User: The target is a class I SAM-dependent methyltransferase from Gammaproteobacteria.

Target sequence: MTTPHQALARIIDTCQPATLVVCGEIAGEVGNHWCQHHSESAMTTLDTSTPNDAFPLPETQDLALVTNTLEHLSHDEGQVLLGQLRNYGTHQIAVVVTDCPGWSFTDFIGLGFRRQAELGDENNPLTLYTYNIDSYNHKRAWNNPDNWANPEMWGKAWW

Starting minibinder sequence: SDRMERRLRRFFEFMRDAFPDFLHVVMQERYDELRAQGQTREARRYKRIVERLAREYGLDISLN

In silico complex, binder last:
């Protein structure tokens, strides 16, 4: 079974972010190592107990990685966090979450996320949900010939 | 293509430095995915490149 480290490493590599926001220890670990290898990348770290206090961020983000965060927020606080990330222009969001009563599959689908993978192991199951602004508009995007001719789209997700 | 190899080298180097204990298994998982999708030519090329990178870095990695 894939660990959150492995999954998020593949996501950040596929994304190639210039701006990145992280919340949670594993997300921060992936982001820190990424920035060590990509000095032009800028990272912002959110406090897992009060992540909404950091908003508005100074600029739009290419990627958000969120681990071990929604489990500790009220449902309303979690909705605000994901809504702010989504609505203020973050292109890709990856959320790793354990089974918790505040957040269901339906909640994530309602915010435009997709259940991407099961991570961890039998004793510590985790679920990866992802949001991509281009994937969220999938029907419109695949009906738009400009996206089909765009070489950048061909290379970004071959992983 | 050269693009595939450059992207793969970059990821390999990132994983080697960031998460060395996961390097082999992550490379193996992608190989398994390519084979499961019936992309046999792409899988062979991927394997060749990963094993070359491993040798360049003195690592004992073979994909099966």
């Amino acid at each position: 079974m894939t660990t959150p480290h492995q999954a998020l490493a593949r996501i950040i590599d596929t994304c190639q972010p210039a701006t990145l926001v992280v919340c949670g220890e594993i997300a921060g670990e992936v982001g820190n190592h990424w920035c060590q290898h990509h000095s032009e990348s800028a990272m912002t770290t959110l406090d897992t107990s009060t992540p909404n206090d950091a908003f508005p961020l100074p600029e739009t983000q290419d990627l958000a990685l969120v681990t071990n965060t929604l489990e500790h927020l009220s449902h309303d606080e979690g909705q605000v966090l994901l809504g702010q990330l989504r609505n203020y222009g973050t292109h890709q969001i990856a959320v790793v979450v354990t089974d918790c009563p505040g957040w269901s599959f339906t909640d994530f689908i309602g915010l435009g996320f997709r259940r991407q993978a099961e991570l961890g192991d039998e004793n510590n199951p985790l679920t990866l949900y992802t949001y991509n602004i281009d994937s969220y508009n999938h029907k419109r995007a695949w009906n738009n010939p400009d996206n089909w001719a765009n070489p950048e789209m061909w290379g970004k997700a071959w992983w | 293509s050269d693009r595939m190899e450059r992207r793969l080298r970059r990821f390999f180097e990132f994983m080697r430095d960031a998460f060395p204990d996961f390097l082999h298994v992550v490379m193996q998982e992608r190989y398994d995915e390519l084979r499961a999708q019936g992309q046999t030519r792409e899988a062979r090329r991927y394997k060749r490149i990963v094993e070359r990178l491993a040798r360049e870095y003195g690592l004992d990695i073979s994909l099966n």

Advisor: All structures and binding effects discussed here are predictions, not measurements.

User: What does Arg30Lys do in the binder's second helix?

Advisor: It is predicted to diminish binding. Binder Arg30 hydrogen bonds to the backbone of target Trp158, despite lying near the like charge of target Arg10. With lysine, the binder has no reliable placement. Lysine keeps the charge but is shorter, so arginine's reach and hydrogen bonding may be what matter. The starting design remains the current lead.

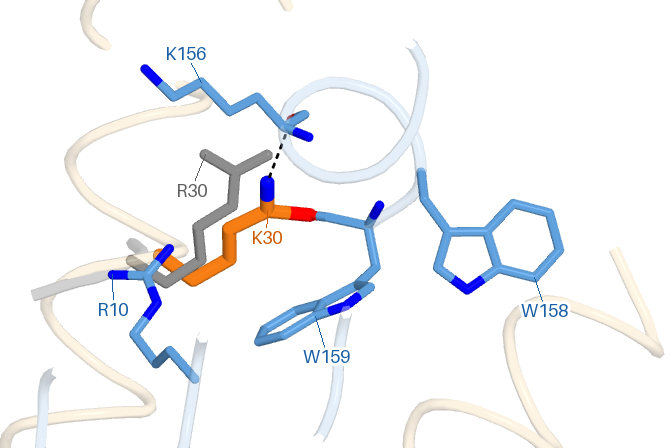
Arg30Lys is shown with the old side chain in gray, the new one in orange, and target Arg10, Lys156, Trp158 and Trp159 in blue. Only one of the repeated predictions is pictured each time, with dashes for its possible hydrogen bonds; the text counts only contacts that most of the models share.

User: And the same swap in the first helix, Arg7Lys?

Advisor: This design ranks worse. Binder Arg7 only brushes target Asp13, Thr14, Trp158 and Trp159, yet lysine leaves the docking uncertain. Arginine's flat, charged tip may suit this mix of acidic and aromatic neighbors.

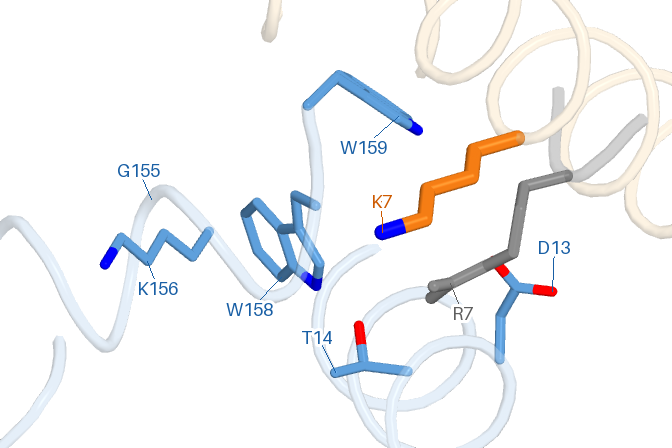
Arg7Lys appears with target Asp13, Thr14, Trp158 and Trp159.

User: How does Glu13Ser fare, further along that helix?

Advisor: It ranks worse than the current lead. Binder Glu13 makes only a glancing contact with target His37, and the serine design cannot be placed with confidence. So faint a contact does not explain the loss.

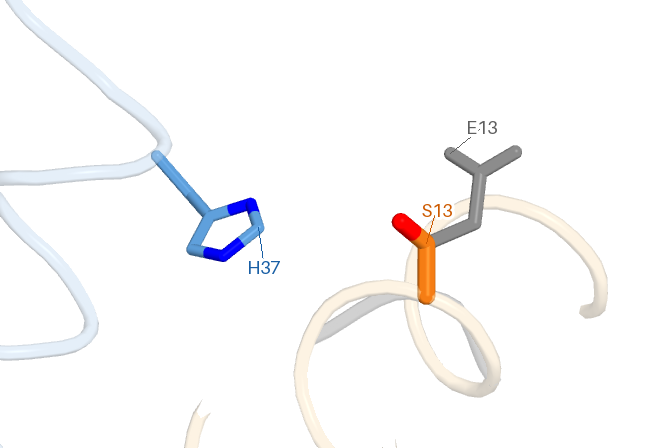
Glu13Ser is overlaid on the earlier pose beside target His37.

User: What about Phe11Lys, also in the first helix?

Advisor: The change is predicted to diminish binding. Binder Phe11 rests against target Arg10, Asp13 and Trp159, whereas lysine yields no dependable complex. A positive charge might look attractive near an aspartate, but it probably cannot replace the ring's broad nonpolar face.

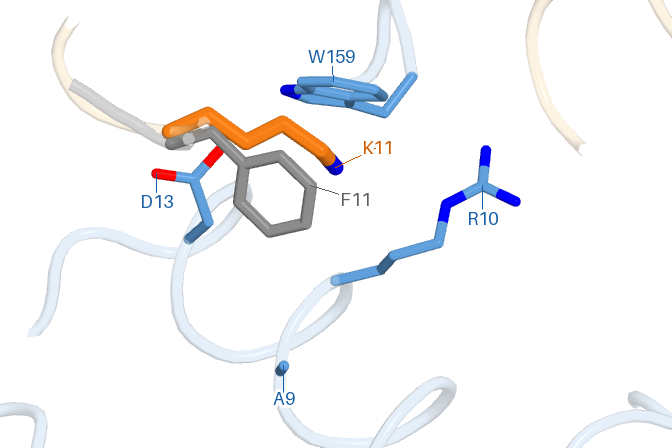
Phe11Lys is laid onto the earlier pose among target Ala9, Arg10, Asp13 and Trp159.

User: What happens with Phe19Tyr, in the loop after that helix?

Advisor: It ranks worse. Binder Phe19 nestles among target His5, Ala9, Glu29, Val30 and His33, and with tyrosine the arrangement becomes uncertain. The added hydroxyl may lack room or a hydrogen bonding partner there.

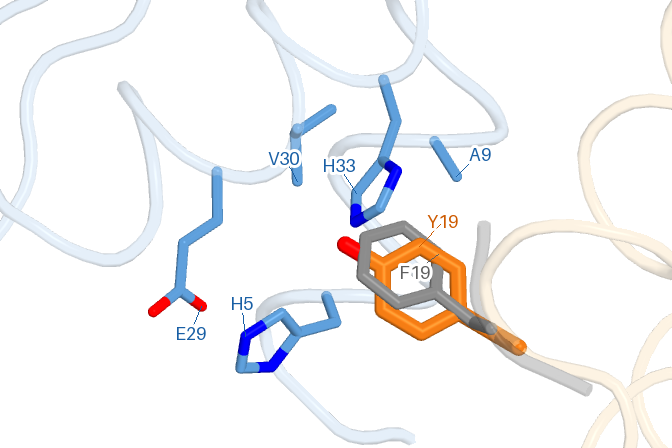
Phe19Tyr is shown with target His5, Ala9, Glu29, Val30 and His33.

User: Back in the first helix, how does Phe14Val compare?

Advisor: Valine is predicted to diminish binding. Binder Phe14 lies against target Ala9, Ile12, His33, Trp34 and His37, and its replacement gives no trustworthy pose. A short, branched side chain probably cannot span this helical surface, even though it is hydrophobic.

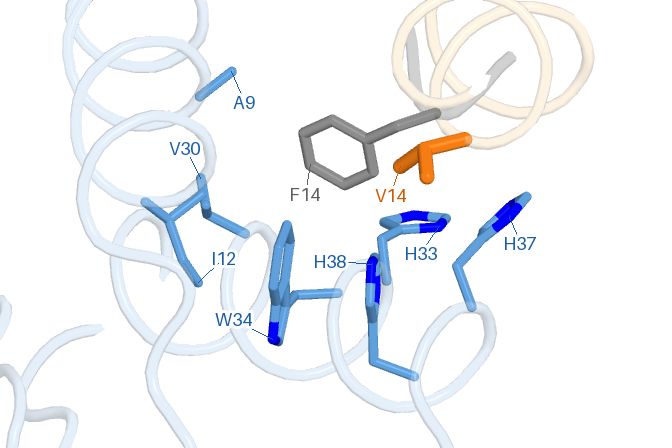
Phe14Val is superimposed on the earlier pose with target Ala9, Ile12, His33, Trp34 and His37.

User: What does the charge reversal Glu33Arg do in the second helix?

Advisor: The design ranks worse. Binder Glu33 forms a salt bridge with target Arg10, while the arginine design has no clear docking position. The likely cause is that an attraction becomes a repulsion.

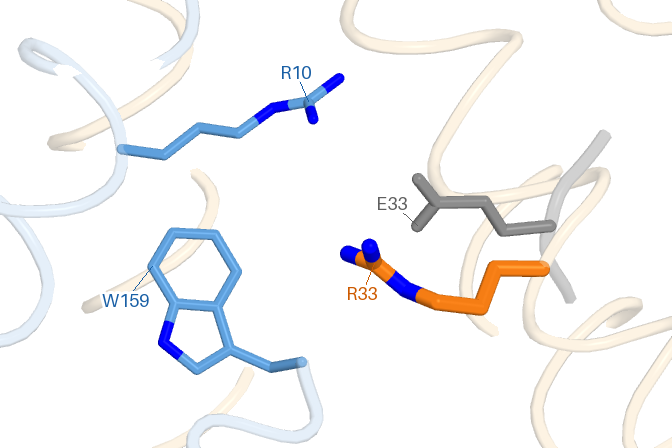
Glu33Arg is drawn with target Arg10 and Trp159.

User: And Arg30Met, which makes that binder position neutral?

Advisor: It too is predicted to diminish binding. Methionine removes the like charge near target Arg10, but its side chain cannot donate the hydrogen bond to the backbone of target Trp158, and the modelled complex is unreliable. Together with the lysine result, this suggests that arginine's interactions outweigh its electrostatic cost.

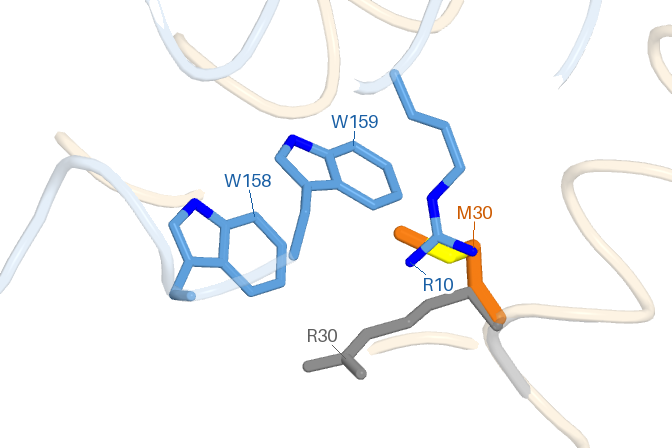
Arg30Met is overlaid on the earlier pose near target Arg10, Trp158 and Trp159.

User: How about Ala18Thr, at the end of the first helix?

Advisor: Threonine ranks worse. Binder Ala18 sits against target His33, and after the change no placement is convincing. Threonine may crowd that spot, and its branching near the backbone is also less favorable in a helix.

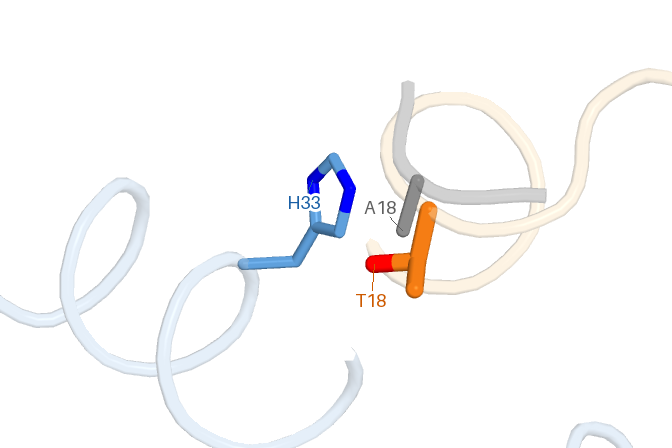
Ala18Thr is set onto the earlier pose next to target His33.

User: What does Phe19Thr do in the loop?

Advisor: It is predicted to diminish binding. The ring that meets target His5, Ala9, Glu29, Val30 and His33 is gone, and the new contacts cannot be assigned reliably. Since tyrosine also loses, this site seems to prefer a large, wholly nonpolar side chain.

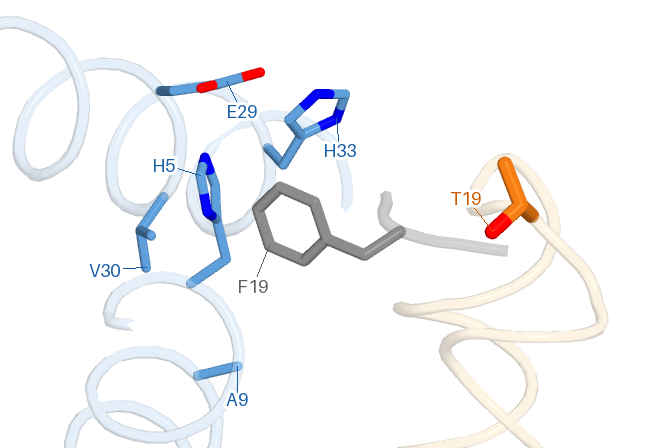
Phe19Thr is laid onto the earlier pose with target His5, Ala9, Glu29, Val30 and His33.

User: And Arg7Leu in the first helix?

Advisor: Leucine ranks worse. Binder Arg7's light contacts with target Asp13, Thr14, Trp158 and Trp159 give way to an uncertain pose. Neither lysine's charge nor leucine's hydrophobic bulk substitutes, which hints at a role for arginine's guanidinium group.

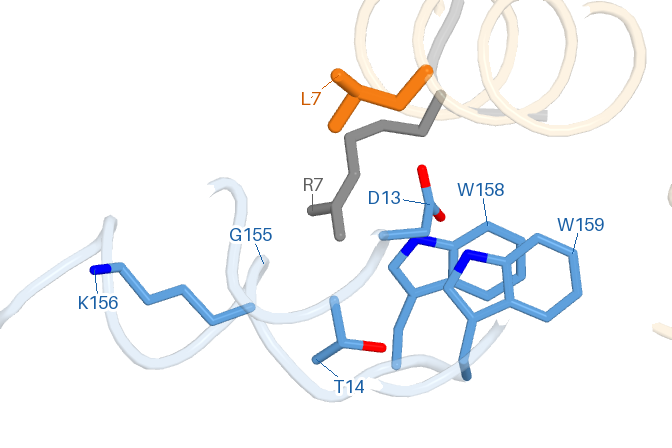
Arg7Leu is superimposed on the earlier pose beside target Asp13, Thr14, Trp158 and Trp159.

User: How does Phe11Ile fare?

Advisor: It is predicted to diminish binding, so the starting design is still the current lead. Isoleucine replaces the ring lying against target Arg10, Asp13 and Trp159, and the binder's position becomes doubtful. With lysine also losing here, a flat aromatic shape appears to matter beyond hydrophobicity alone.

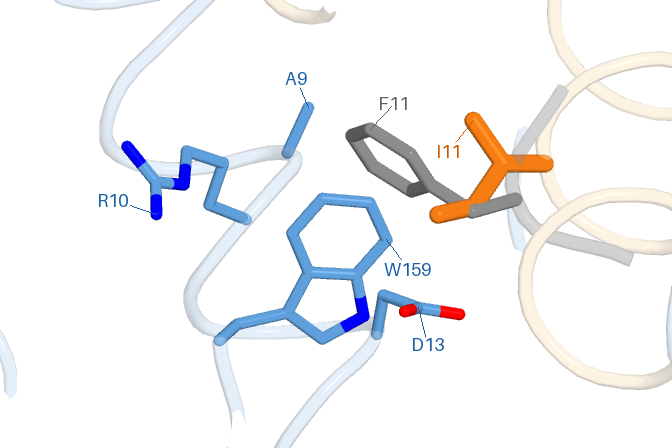
Phe11Ile is overlaid on the earlier pose among target Ala9, Arg10, Asp13 and Trp159.

User: What about Arg10Ser, in the binder's first helix?

Advisor: This design ranks far better and becomes the current lead. Binder Arg10 grazes target Gln16 and His38, and serine keeps only the light touch on His38. Elsewhere, binder Leu8 and Tyr46 shift from target Trp159 to Trp158, and binder Phe19 loses its contact with target Ala9. These shifts do not clearly explain so large a gain. Possibly, removing a long, charged side chain that contributes little lets the helix settle more comfortably.

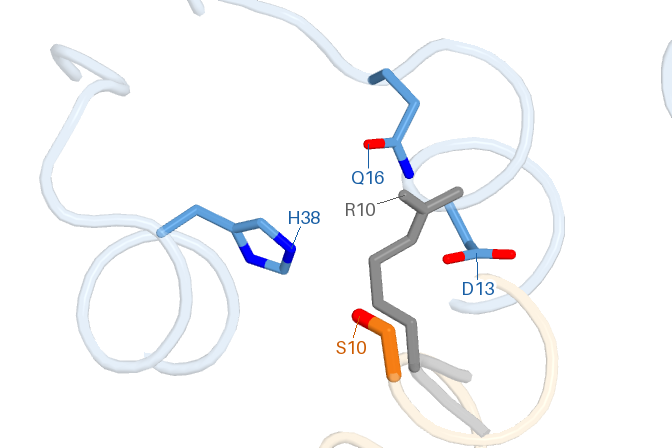
Arg10Ser is shown with target Asp13, Gln16 and His38.

User: With that serine carried forward, what does Glu13Asp do?

Advisor: It is predicted to diminish binding sharply. Binder Glu13 only skims target His37, but aspartate leaves no credible docking, a result the contacts do not account for. Aspartate and serine both favor helices less than glutamate does, so this position may support the binder's own fold.

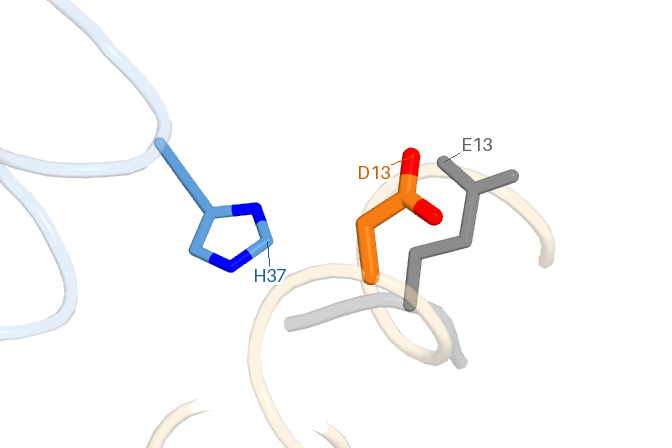
Glu13Asp is set onto the earlier pose near target His37.

User: How does Leu8Val compare, in the same helix?

Advisor: It is predicted to boost binding and joins Arg10Ser in the current lead. Binder Leu8 leans on target Trp158, whereas valine has no consistent target contact in this design. Binder Tyr46 also loses target Trp158, while binder Val26 gains contact with target Arg10. The benefit may be indirect, with the smaller side chain allowing the second helix to sit differently.

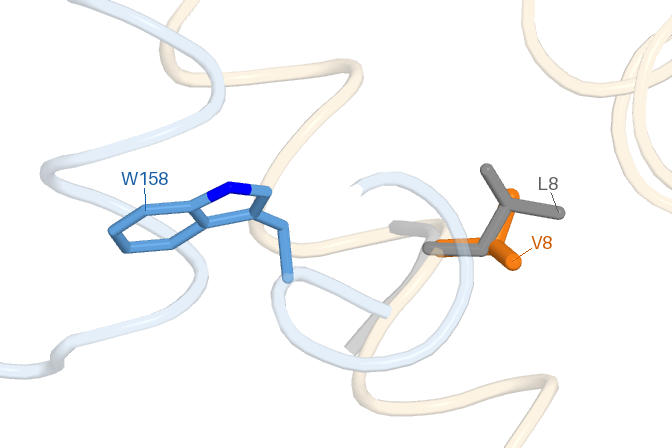
Leu8Val appears beside target Trp158.

User: What happens with Val25Gly in the second helix?

Advisor: It ranks better, and the current lead now carries this change too. Both valine and glycine make only slight contact with target Gln6, but binder Val8 now rests against target Trp159. Glycine usually destabilizes helices, so a closer overall fit from losing the side chain may repay that cost.

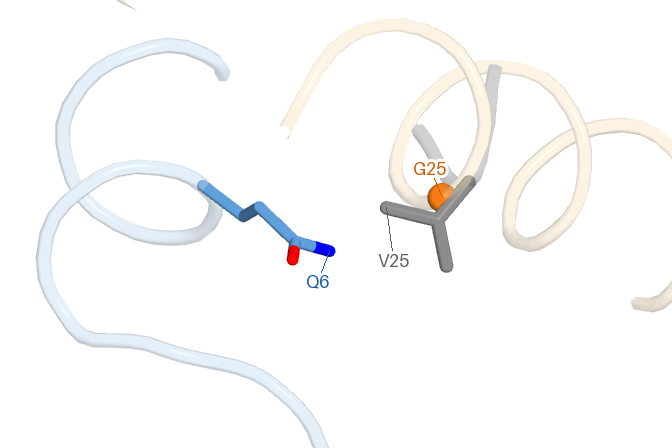
Val25Gly is drawn next to target Gln6.

User: And Leu34Ile, later in that helix?

Advisor: It ranks about the same, and the current lead keeps leucine. Neither side chain touches the target consistently, which may be why swapping these similar hydrophobic residues matters little.

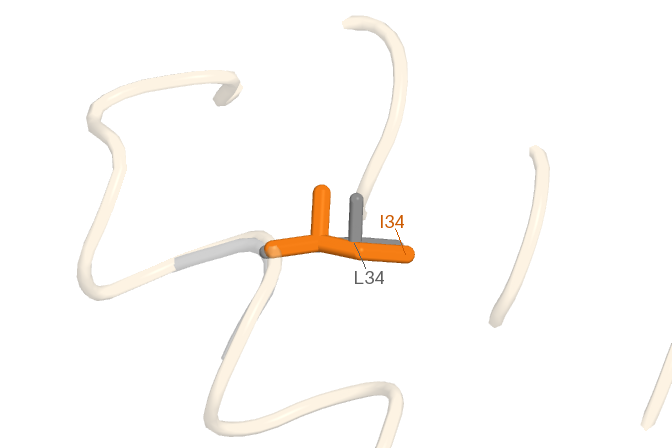
Leu34Ile is shown with the old binder laid onto the new pose and no target residue close enough to draw.

User: What does Gly25Tyr do?

Advisor: The design ranks far worse, so glycine stays. Where binder Gly25 hardly reaches target Gln6, tyrosine presses against target Met1 and Gln6. Binder Arg7, Phe19 and Leu34 also gain contacts with target Trp158, Ala9 and Trp159, respectively. Added contact evidently need not improve a design. With glycine also outranking valine, bulk here may push the binder into a less favorable position.

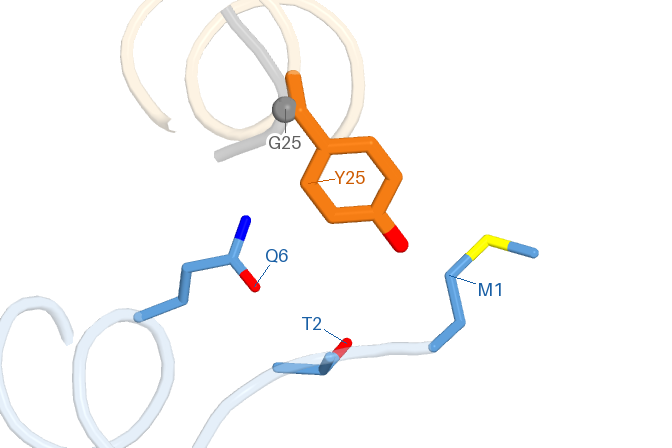
Gly25Tyr appears with target Met1, Thr2 and Gln6.

User: How about Asp17Tyr in the first helix?

Advisor: It is predicted to diminish binding and is not kept. Binder Asp17 lies against target His37 and hydrogen bonds to it. Tyrosine still touches that histidine, but it also contacts target Gln36 and moves its hydrogen bond there. The short acidic side chain's bond to histidine is plausibly the more valuable one.

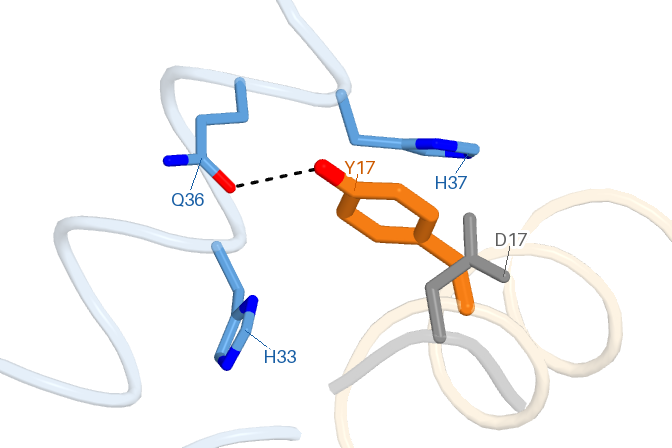
Asp17Tyr is shown with target His33, Gln36 and His37.

User: Which design ranks best overall?

Advisor: The one combining Arg10Ser, Leu8Val and Val25Gly. It ranks far better than the start, and its interface is predicted with confidence.

Its sequence is: SDRMERRVRSFFEFMRDAFPDFLHGVMQERYDELRAQGQTREARRYKRIVERLAREYGLDISLN

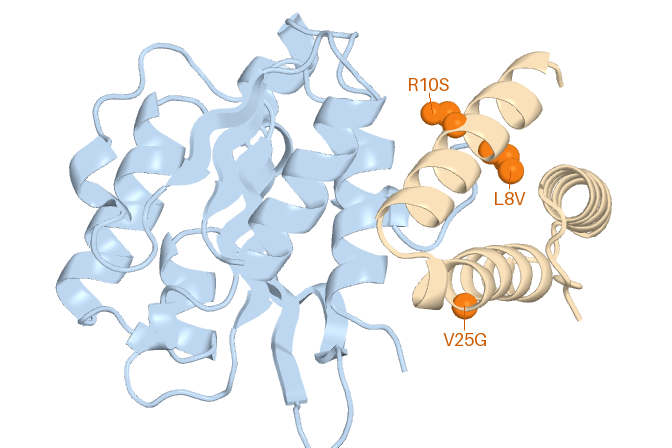
The whole final complex shows the target in pale blue and the binder in pale orange, with orange spheres marking the changes Leu8Val, Arg10Ser and Val25Gly.

User: What does this target want from a binder?

Advisor: The predictions favor phenylalanines against the target's helices. Binder Phe11 meets target Ala9, Arg10, Asp13 and Trp159, binder Phe14 meets target Ala9, Ile12, His33, Trp34 and His37, and binder Phe19 meets target His5, Glu29 and Val30. Binder Phe22 and Val26 cover the area around target Gln6, and binder Met4 and Tyr46 touch target Trp159, though no change tests those positions.

Around this core, the predictions favor specific polar partners. Binder Arg7 forms a salt bridge and a backbone hydrogen bond with target Asp13, binder Asp17 hydrogen bonds to target His37, and binder Glu29 and Glu33 pair with target Arg10. In the best design, binder Arg30 bonds to the backbone of target Lys156 and lies along target Ala157, Trp158 and Trp159.

Smaller residues are preferred at binder positions 8, 10, 18 and 25, and glutamate at 13. The predictions argue against replacing the tested phenylalanines, Arg7, Asp17 or Arg30 in the binder, putting a positive charge at its position 33, or adding bulk at its position 25, even when that creates new contacts.